# A helical minibinder against a Photobacterium response regulator

The starting design is a 63-residue minibinder that lays its first and third helices against a putative two-component response regulatory protein from Photobacterium. The target sequence may represent a single domain of that protein.

Target: MPLIPIIICSDSQEEQRKIAQRVAIDFSVVIEVKFNQLAGILTQYPDTTIVTSWLQPCAELKEIIKLTSLNSTPLIVFIRKFNINTFNVLPDPEGYLLLPSTVDCEFETWIGRAKQVRDNQIKLTQEIADLEQKIMDKKWIDKAKGLLQKHHGLNENQAHEALRKAAMDNGLPMVKIARNLISALQKIEQ

Starting design: MTKEELVEEVMIRYNQGDVSFDELAAFLEEKLEEFKDDDEVLAFLKKMGLLNDKGKNRFEALQ

Folding the sequences together gives this model.
Amino acid sequence: MPLIPIIICSDSQEEQRKIAQRVAIDFSVVIEVKFNQLAGILTQYPDTTIVTSWLQPCAELKEIIKLTSLNSTPLIVFIRKFNINTFNVLPDPEGYLLLPSTVDCEFETWIGRAKQVRDNQIKLTQEIADLEQKIMDKKWIDKAKGLLQKHHGLNENQAHEALRKAAMDNGLPMVKIARNLISALQKIEQ
Amino acid sequence: MTKEELVEEVMIRYNQGDVSFDELAAFLEEKLEEFKDDDEVLAFLKKMGLLNDKGKNRFEALQ
């Protein structure tokens, strides 16, 4: 198994050390890094989990949230001055944990939860992308059918069969035939 | 309880996930009456997806 560290990063060196000591109770490899080292660490350890503690939202913290989201890295964000404004200025915590520092923390449990939350976000993002593709394909096909009905006097069923036949004859998906038709006819109609 | 204490408690329970789902619902039902006229609290709960469009507890008002 590759070595999988827990990475600790904070705006306070003292807070960072405190968290690292507590995480080390349950995790054998704990690495403390400064903000400017984080991108390199994520490249070196792509399967890591990041635990952060910041006094309040700031540009560095927002960048950490963005970077970990792009890398699909599990992330815990502790805020020491937690309030409603904390929630309003940070990205919605759909892929990471956003917690007040006052929480009684069993790091093993929260790190496991952070992994679960990131995995769920990845699954949902894939499902949304798949649905958007399906919707786009249907949109192209429906538009092409509308143009066929307008330009050639076909009814709905006839337009559908014309696209189906063209797709079969050319060995192409219906959506590709539809897109080509729309491109050719849009300069004539509209 | 203060507005800040409510926000902290909601975030803790929310992050506990499915194990705490029934506990979060019960907590919200108890507290919504206390904070029902506080627009900032209601906006927070709505943004978390914990209220429906009528401002009721999502887990209670939808049944």

All structures here are predictions, and the effect of each substitution is judged from the computed interface, with nothing measured experimentally.

Helix 1 of the binder makes most of the contact. Its Lys3 and Val7 meet target Ile84, while Val7, Glu8 and Met11 gather around target Phe82. Binder Glu8 also hydrogen-bonds to target Thr102, and binder Ile12 rests on target Pro100 and Val103. Farther along the helix, Asn15 and Gln16 reach target Trp110.

Helix 3 adds Glu40 beside target Ile84 and sets Phe44, Lys47 and Met48 against target Phe87. Binder Lys47 also forms a salt bridge with target Asp92.

## 1. Met48Leu

Binder Met48, in helix 3, lies against the ring of target Phe87. With leucine in its place, the modelled interface improves, and the mutant becomes the best design so far.

Leu48 touches the same ring. Leucine is similarly hydrophobic but has fewer rotatable bonds, so it may provide that contact with a better-defined shape.

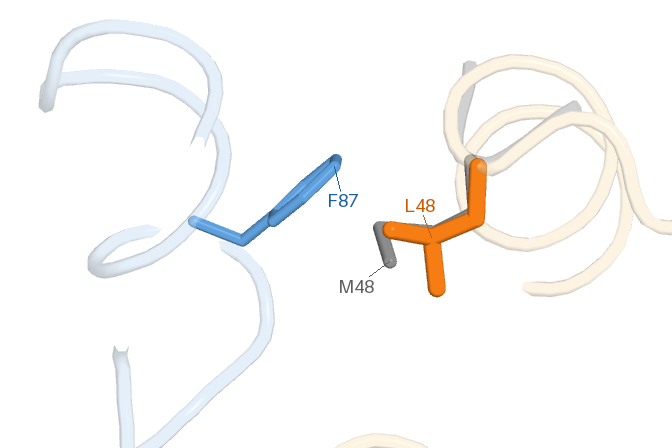
Met48Leu beside target Phe87, with the old side chain in gray, the new one in orange and the target in blue. These views use one predicted model apiece and draw its polar contacts as dashes; a bond that most other predictions lack is treated as absent in the text.

## 2. Asp37Glu

This substitution lengthens an acidic side chain in a binder loop that has no lasting contact with the target. The mutant ranks about level with the best design so far and is not kept.

Glu37 also stays clear of the target, so the extra methylene presumably has little to act on.

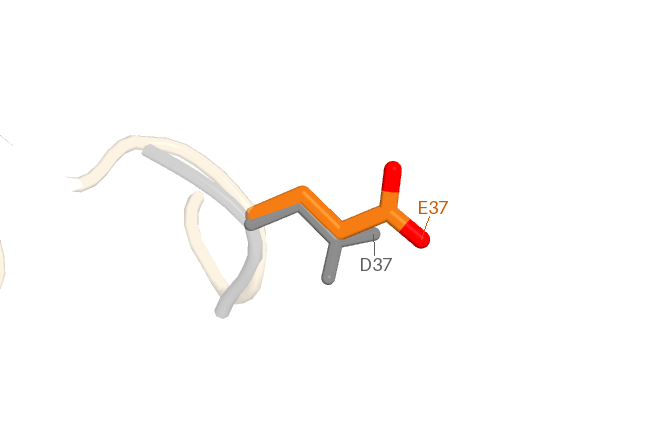
Asp37Glu, with no target residue near enough to be drawn.

## 3. Gln16Leu/Val41Ile/Lys47Pro

In binder helix 1, Gln16 touches target Trp110. In helix 3, Val41 grazes target Ile84, and Lys47 contacts target Phe87 and Asp92. Changed to leucine, isoleucine and proline respectively, they give a mutant that ranks far worse and is discarded.

The binder can no longer be placed reliably on the target. Proline is a plausible cause, since it lacks the backbone amide hydrogen that a helix uses and cannot form the salt bridge, but the other substitutions may contribute.

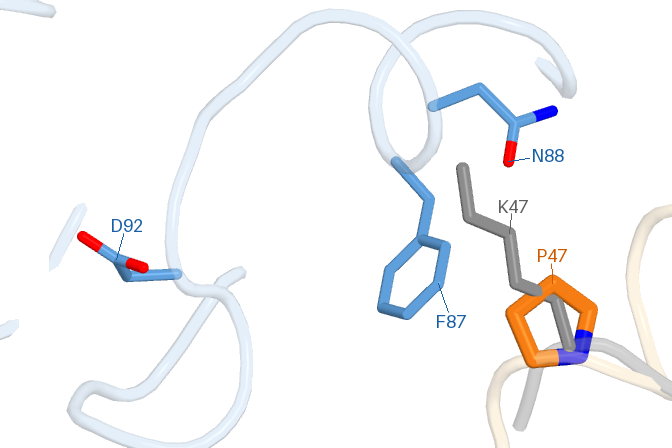
Lys47Pro with target Phe87, Asn88 and Asp92.

## 4. Met11Ala

Binder Met11 extends from helix 1 to target Phe82 and Leu98. Shortened to alanine, it yields a mutant that scores below the best design so far, so methionine stays.

Ala11 touches target Phe82 and Phe87 but does not reach Leu98. A methyl group probably leaves this hydrophobic patch underfilled.

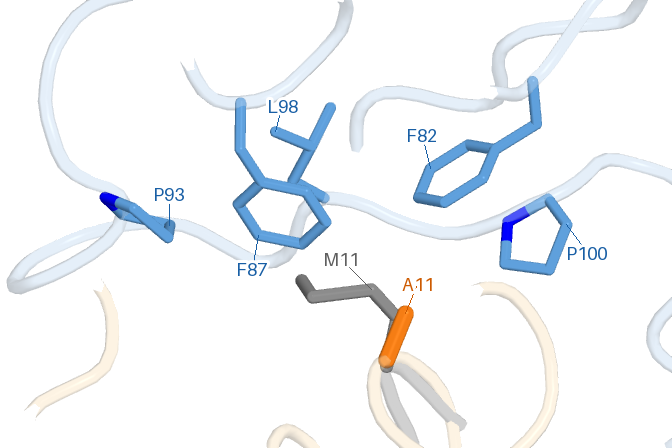
Met11Ala among target Phe82, Phe87, Pro93, Leu98 and Pro100.

## 5. Tyr14Phe/Asn15Trp/Lys47Gly

Binder Tyr14 brushes target Pro93, and binder Lys47 contacts target Phe87 and Asp92. Binder Asn15 nestles against target Leu97, Leu99 and Trp110, hydrogen-bonds to the backbone of target Leu98, and bonds through its own backbone to target Arg113. With all three substituted, the modelled interface deteriorates sharply, and the mutant is dropped.

No dependable arrangement of the complex emerges. Tryptophan may be too bulky for the site of Asn15 and unable to reproduce its side-chain hydrogen bonding, while glycine may loosen helix 3. The individual effects cannot be separated.

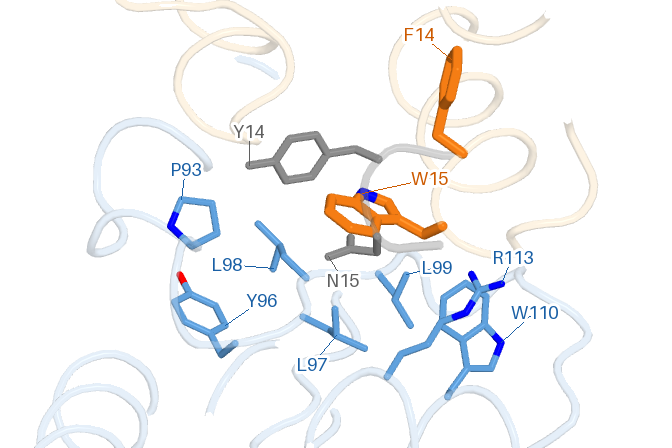
Asn15Trp and Tyr14Phe with target Pro93, Tyr96, Leu97, Leu98, Leu99, Trp110 and Arg113.

## 6. Phe21Lys/Asn57Ile

Binder Phe21 in helix 2 becomes lysine, and Asn57 in a loop becomes isoleucine. Neither original residue engages the target consistently. The mutant ranks better, and both substitutions are carried forward alongside Leu48.

The new residues also lie off the interface, so contacts do not explain the gain. An effect on the binder's own fold is possible.

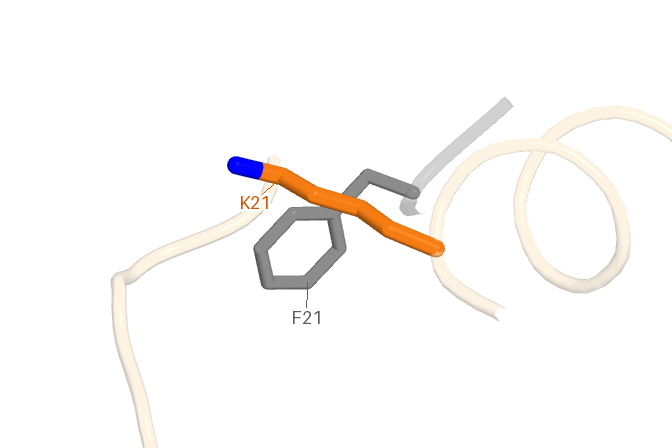
Phe21Lys, with no target residue within drawing distance.

## 7. Leu50Val/Phe59Met/Gln63Asn

These substitutions all fall in binder loop regions. Leu50 and Phe59 have no regular target partner, while the terminal Gln63 touches target Val117 and hydrogen-bonds through its backbone to target Asn120. The mutant scores above the best design so far and replaces it.

Val50 and Met59 remain off the interface. Asn63 still touches target Val117, but now hydrogen-bonds to the backbone of target Pro93 and Tyr96, and its own backbone bonds to target Arg113. Binder Ile12 also gains contact with target Trp110. The shorter amide may anchor the binder's tail better, although its contribution is not isolated.

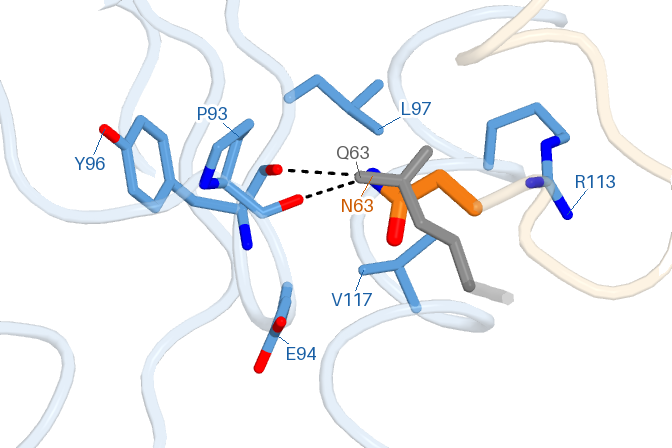
Gln63Asn with target Pro93, Glu94, Tyr96, Leu97, Arg113 and Val117.

## 8. Glu40Tyr

Tyrosine replaces binder Glu40, a helix 3 residue that leans on target Ile84. The result ranks worse, and glutamate is retained.

Tyr40 still meets target Ile84, but binder Lys3 loses its contact with that residue. The ring may crowd this edge of the interface without finding a new partner.

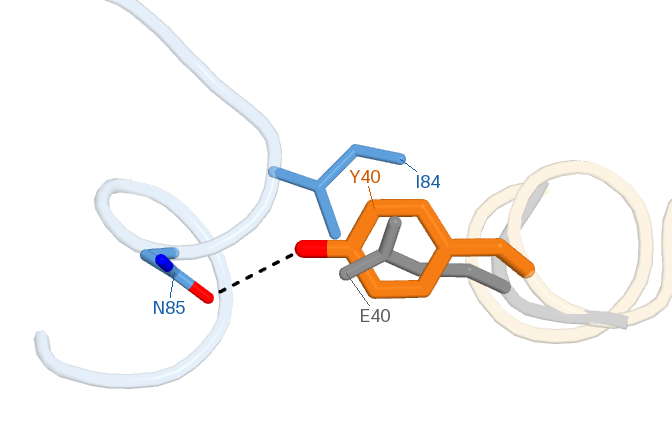
Glu40Tyr beside target Ile84 and Asn85.

## 9. Lys47Phe

In the best design so far, binder Lys47 lies against target Phe87, though its earlier salt bridge is no longer seen. When phenylalanine takes its place, the modelled interface deteriorates, and the substitution is set aside.

Phe47 reaches target Phe87, Pro93 and Leu98. Binder Met11 gains target Leu99 and Pro100, and binder Tyr14 hydrogen-bonds to the backbone of target Pro93. However, binder Leu48 loses target Phe87, and binder Lys3 loses target Ile84. The ring seems to shift the packing, adding contacts at the expense of established ones.

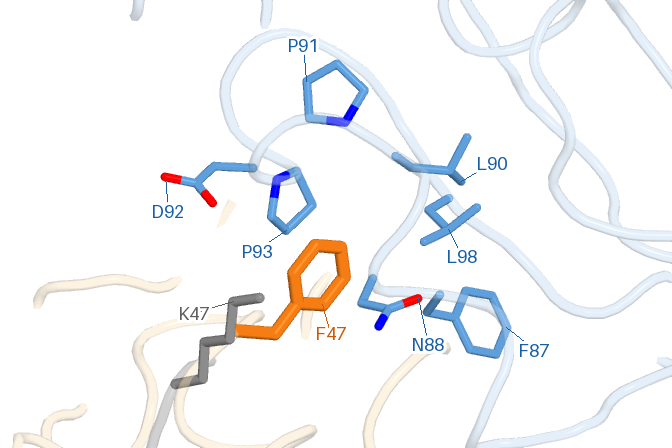
Lys47Phe with nearby target residues, including Phe87, Asp92, Pro93 and Leu98.

## 10. Met11Ala/Glu29Lys

Alanine replaces binder Met11, the partner of target Phe82 and Leu98, while the charge is reversed at binder Glu29, off the interface in helix 2. This mutant scores far below the best design so far and is not kept.

Ala11 again touches target Phe82 and Phe87, and Lys29 finds no partner. Binder Asn63 loses its hydrogen bonds to target Pro93, Tyr96 and Arg113. Mutant 4 suggests that removing methionine accounts for at least part of the decline.

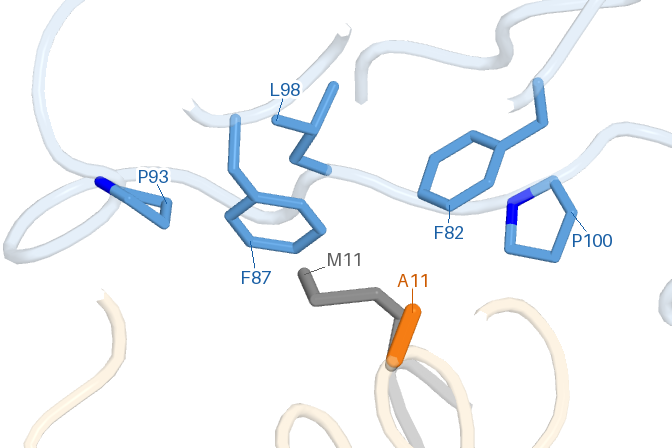
Met11Ala with target Phe82, Phe87, Pro93, Leu98 and Pro100.

## 11. Met1Pro/Met11Ala/Arg58Thr

Here the shortening of binder Met11, which touches target Phe82 and Leu98, accompanies substitutions at Met1 and Arg58, binder loop residues outside the interface. The combination ranks worse and is rejected.

Pro1 and Thr58 make no lasting contact, and Ala11 trades target Leu98 for Phe87. Binder Lys3 and Glu8 lose target Ile84 and Phe82 respectively, and binder Asn63 loses its bond to target Pro93. Helix 1 probably sits less snugly, though the contacts do not explain why the decline is milder than in mutant 10.

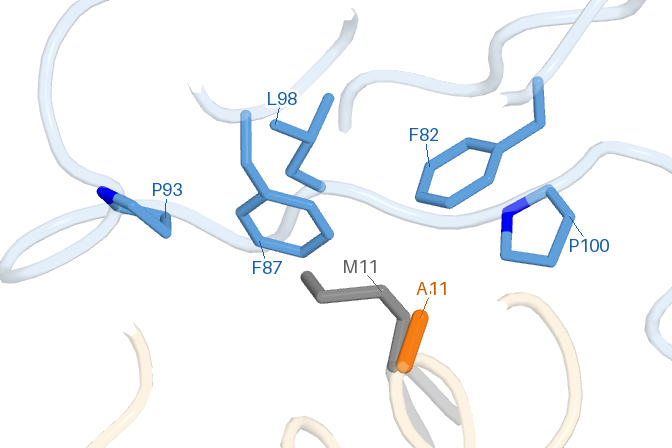
The Met11Ala site, showing target Phe82, Phe87, Pro93, Leu98 and Pro100.

## 12. Met1Pro/Lys3Arg

Binder Met1, which is free of the target, becomes proline, and binder Lys3, which touches target Ile84, becomes arginine. The ranking is essentially unchanged, and neither substitution is adopted.

Pro1 stays free, and Arg3 keeps the contact with target Ile84, plausibly because it has a similar aliphatic stem. Binder Glu8 and Glu40 lose target Phe82 and Ile84 respectively, at no evident net cost.

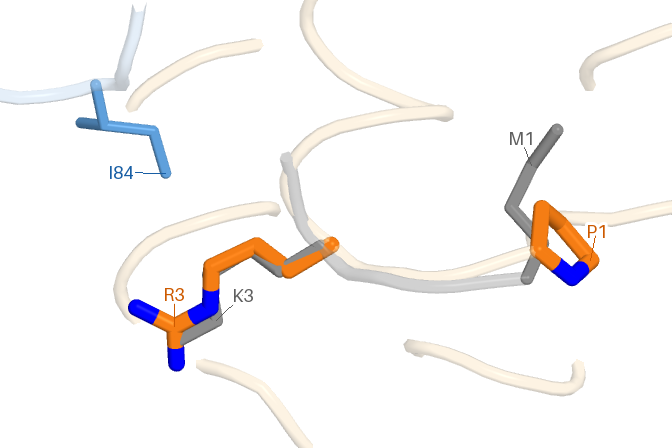
Lys3Arg and Met1Pro with target Ile84.

## 13. Met11Ala

Binder Met11, still against target Phe82 and Leu98, is changed to alanine alone, now in a design carrying the substitutions of mutants 6 and 7. The modelled interface deteriorates greatly, and methionine remains.

Ala11 contacts target Phe82 and Phe87, while binder Lys47 loses its hold on target Phe87. The loss belongs to this single substitution, supporting the inference that the long side chain fills hydrophobic space that alanine cannot.

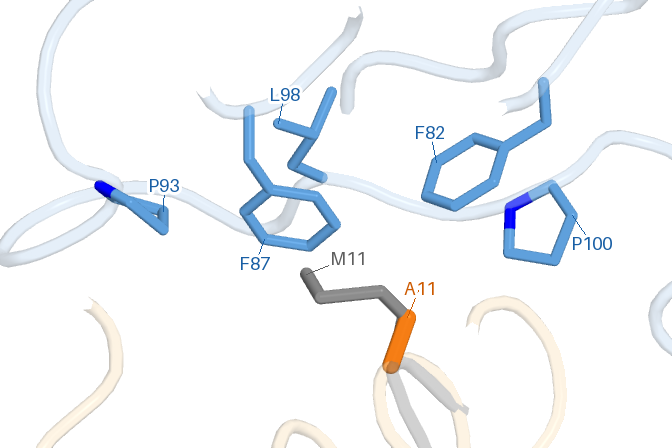
Met11Ala surrounded by target Phe82, Phe87, Pro93, Leu98 and Pro100.

## 14. Met11Ala/Asp18Pro

This mutant pairs alanine at binder Met11, the contact for target Phe82 and Leu98, with proline at Asp18, a binder loop residue lacking a regular partner. It ranks far worse than the best design so far and is discarded.

Ala11 meets the same two phenylalanines, and Pro18 grazes target Arg113. Binder Asn63 loses its hydrogen bonds to target Pro93, Tyr96 and Arg113. Because Met11Ala alone causes a large decline, proline need not be responsible.

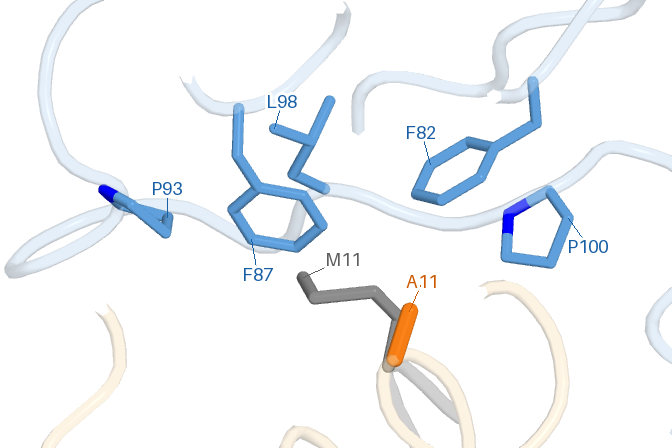
Met11Ala near target Phe82, Phe87, Pro93, Leu98 and Pro100.

## 15. Asp39Pro

Proline replaces binder Asp39, which sits near the start of helix 3 without engaging the target. The mutant scores about the same as the best design so far and is not carried forward.

Pro39 likewise stays off the interface. Proline is often tolerated in a helix's first turn, where its missing amide hydrogen matters little, which may explain the result.

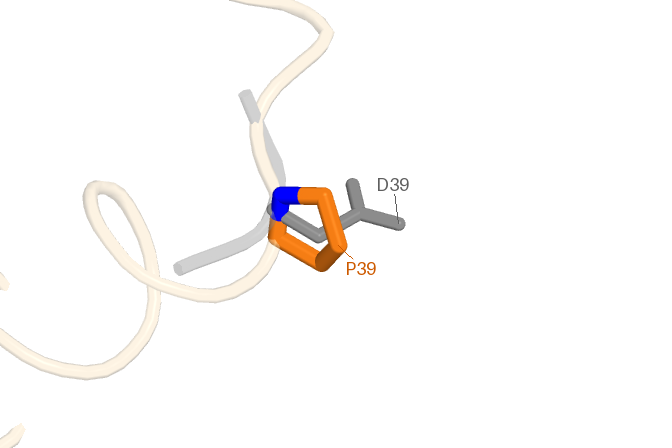
Asp39Pro, with no target residue close enough to appear.

## What this target wants from a binder

The best design overall is mutant 7, which carries Phe21Lys/Met48Leu/Leu50Val/Asn57Ile/Phe59Met/Gln63Asn. It ranks far better than the starting design, and its interface is predicted with confidence.

Final design: MTKEELVEEVMIRYNQGDVSKDELAAFLEEKLEEFKDDDEVLAFLKKLGVLNDKGKIRMEALN

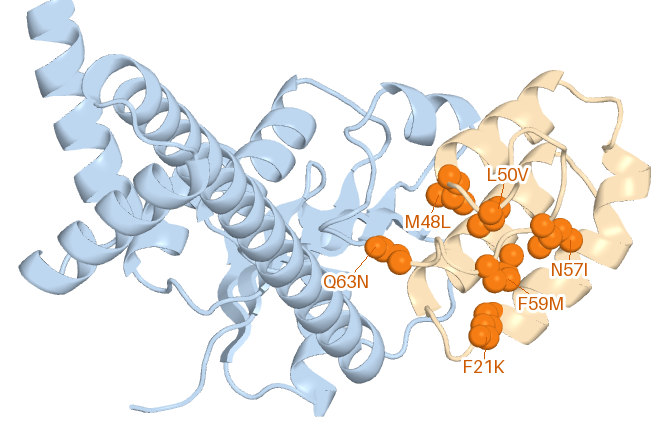
The whole final complex, with the target in pale blue, the binder in pale orange and the side chains that differ from the start as orange spheres.

The predictions favor hydrophobic cover for target Phe82, Ile84, Phe87 and Leu98. The clearest preference is for a long nonpolar side chain at binder position 11, where methionine consistently outranks alanine. Leucine is favored over methionine at binder position 48. Binder Val7, Ile12 and Phe44 complete the packing, although they are never varied.

Around this core, the favored design uses polar side chains: binder Glu8 bonds to target Thr102, and the small amides of binder Asn15 and Asn63 bond to the target backbone. Their importance is less certain, since Glu8 is untested and positions 15 and 63 change only alongside others. Lysine or arginine appears to serve at binder position 3.

The predictions disfavor shrinking binder Met11 and replacing the flexible, charged Glu40 or Lys47 with an aromatic ring. They also disfavor combinations that put proline or glycine at binder position 47 or tryptophan at position 15.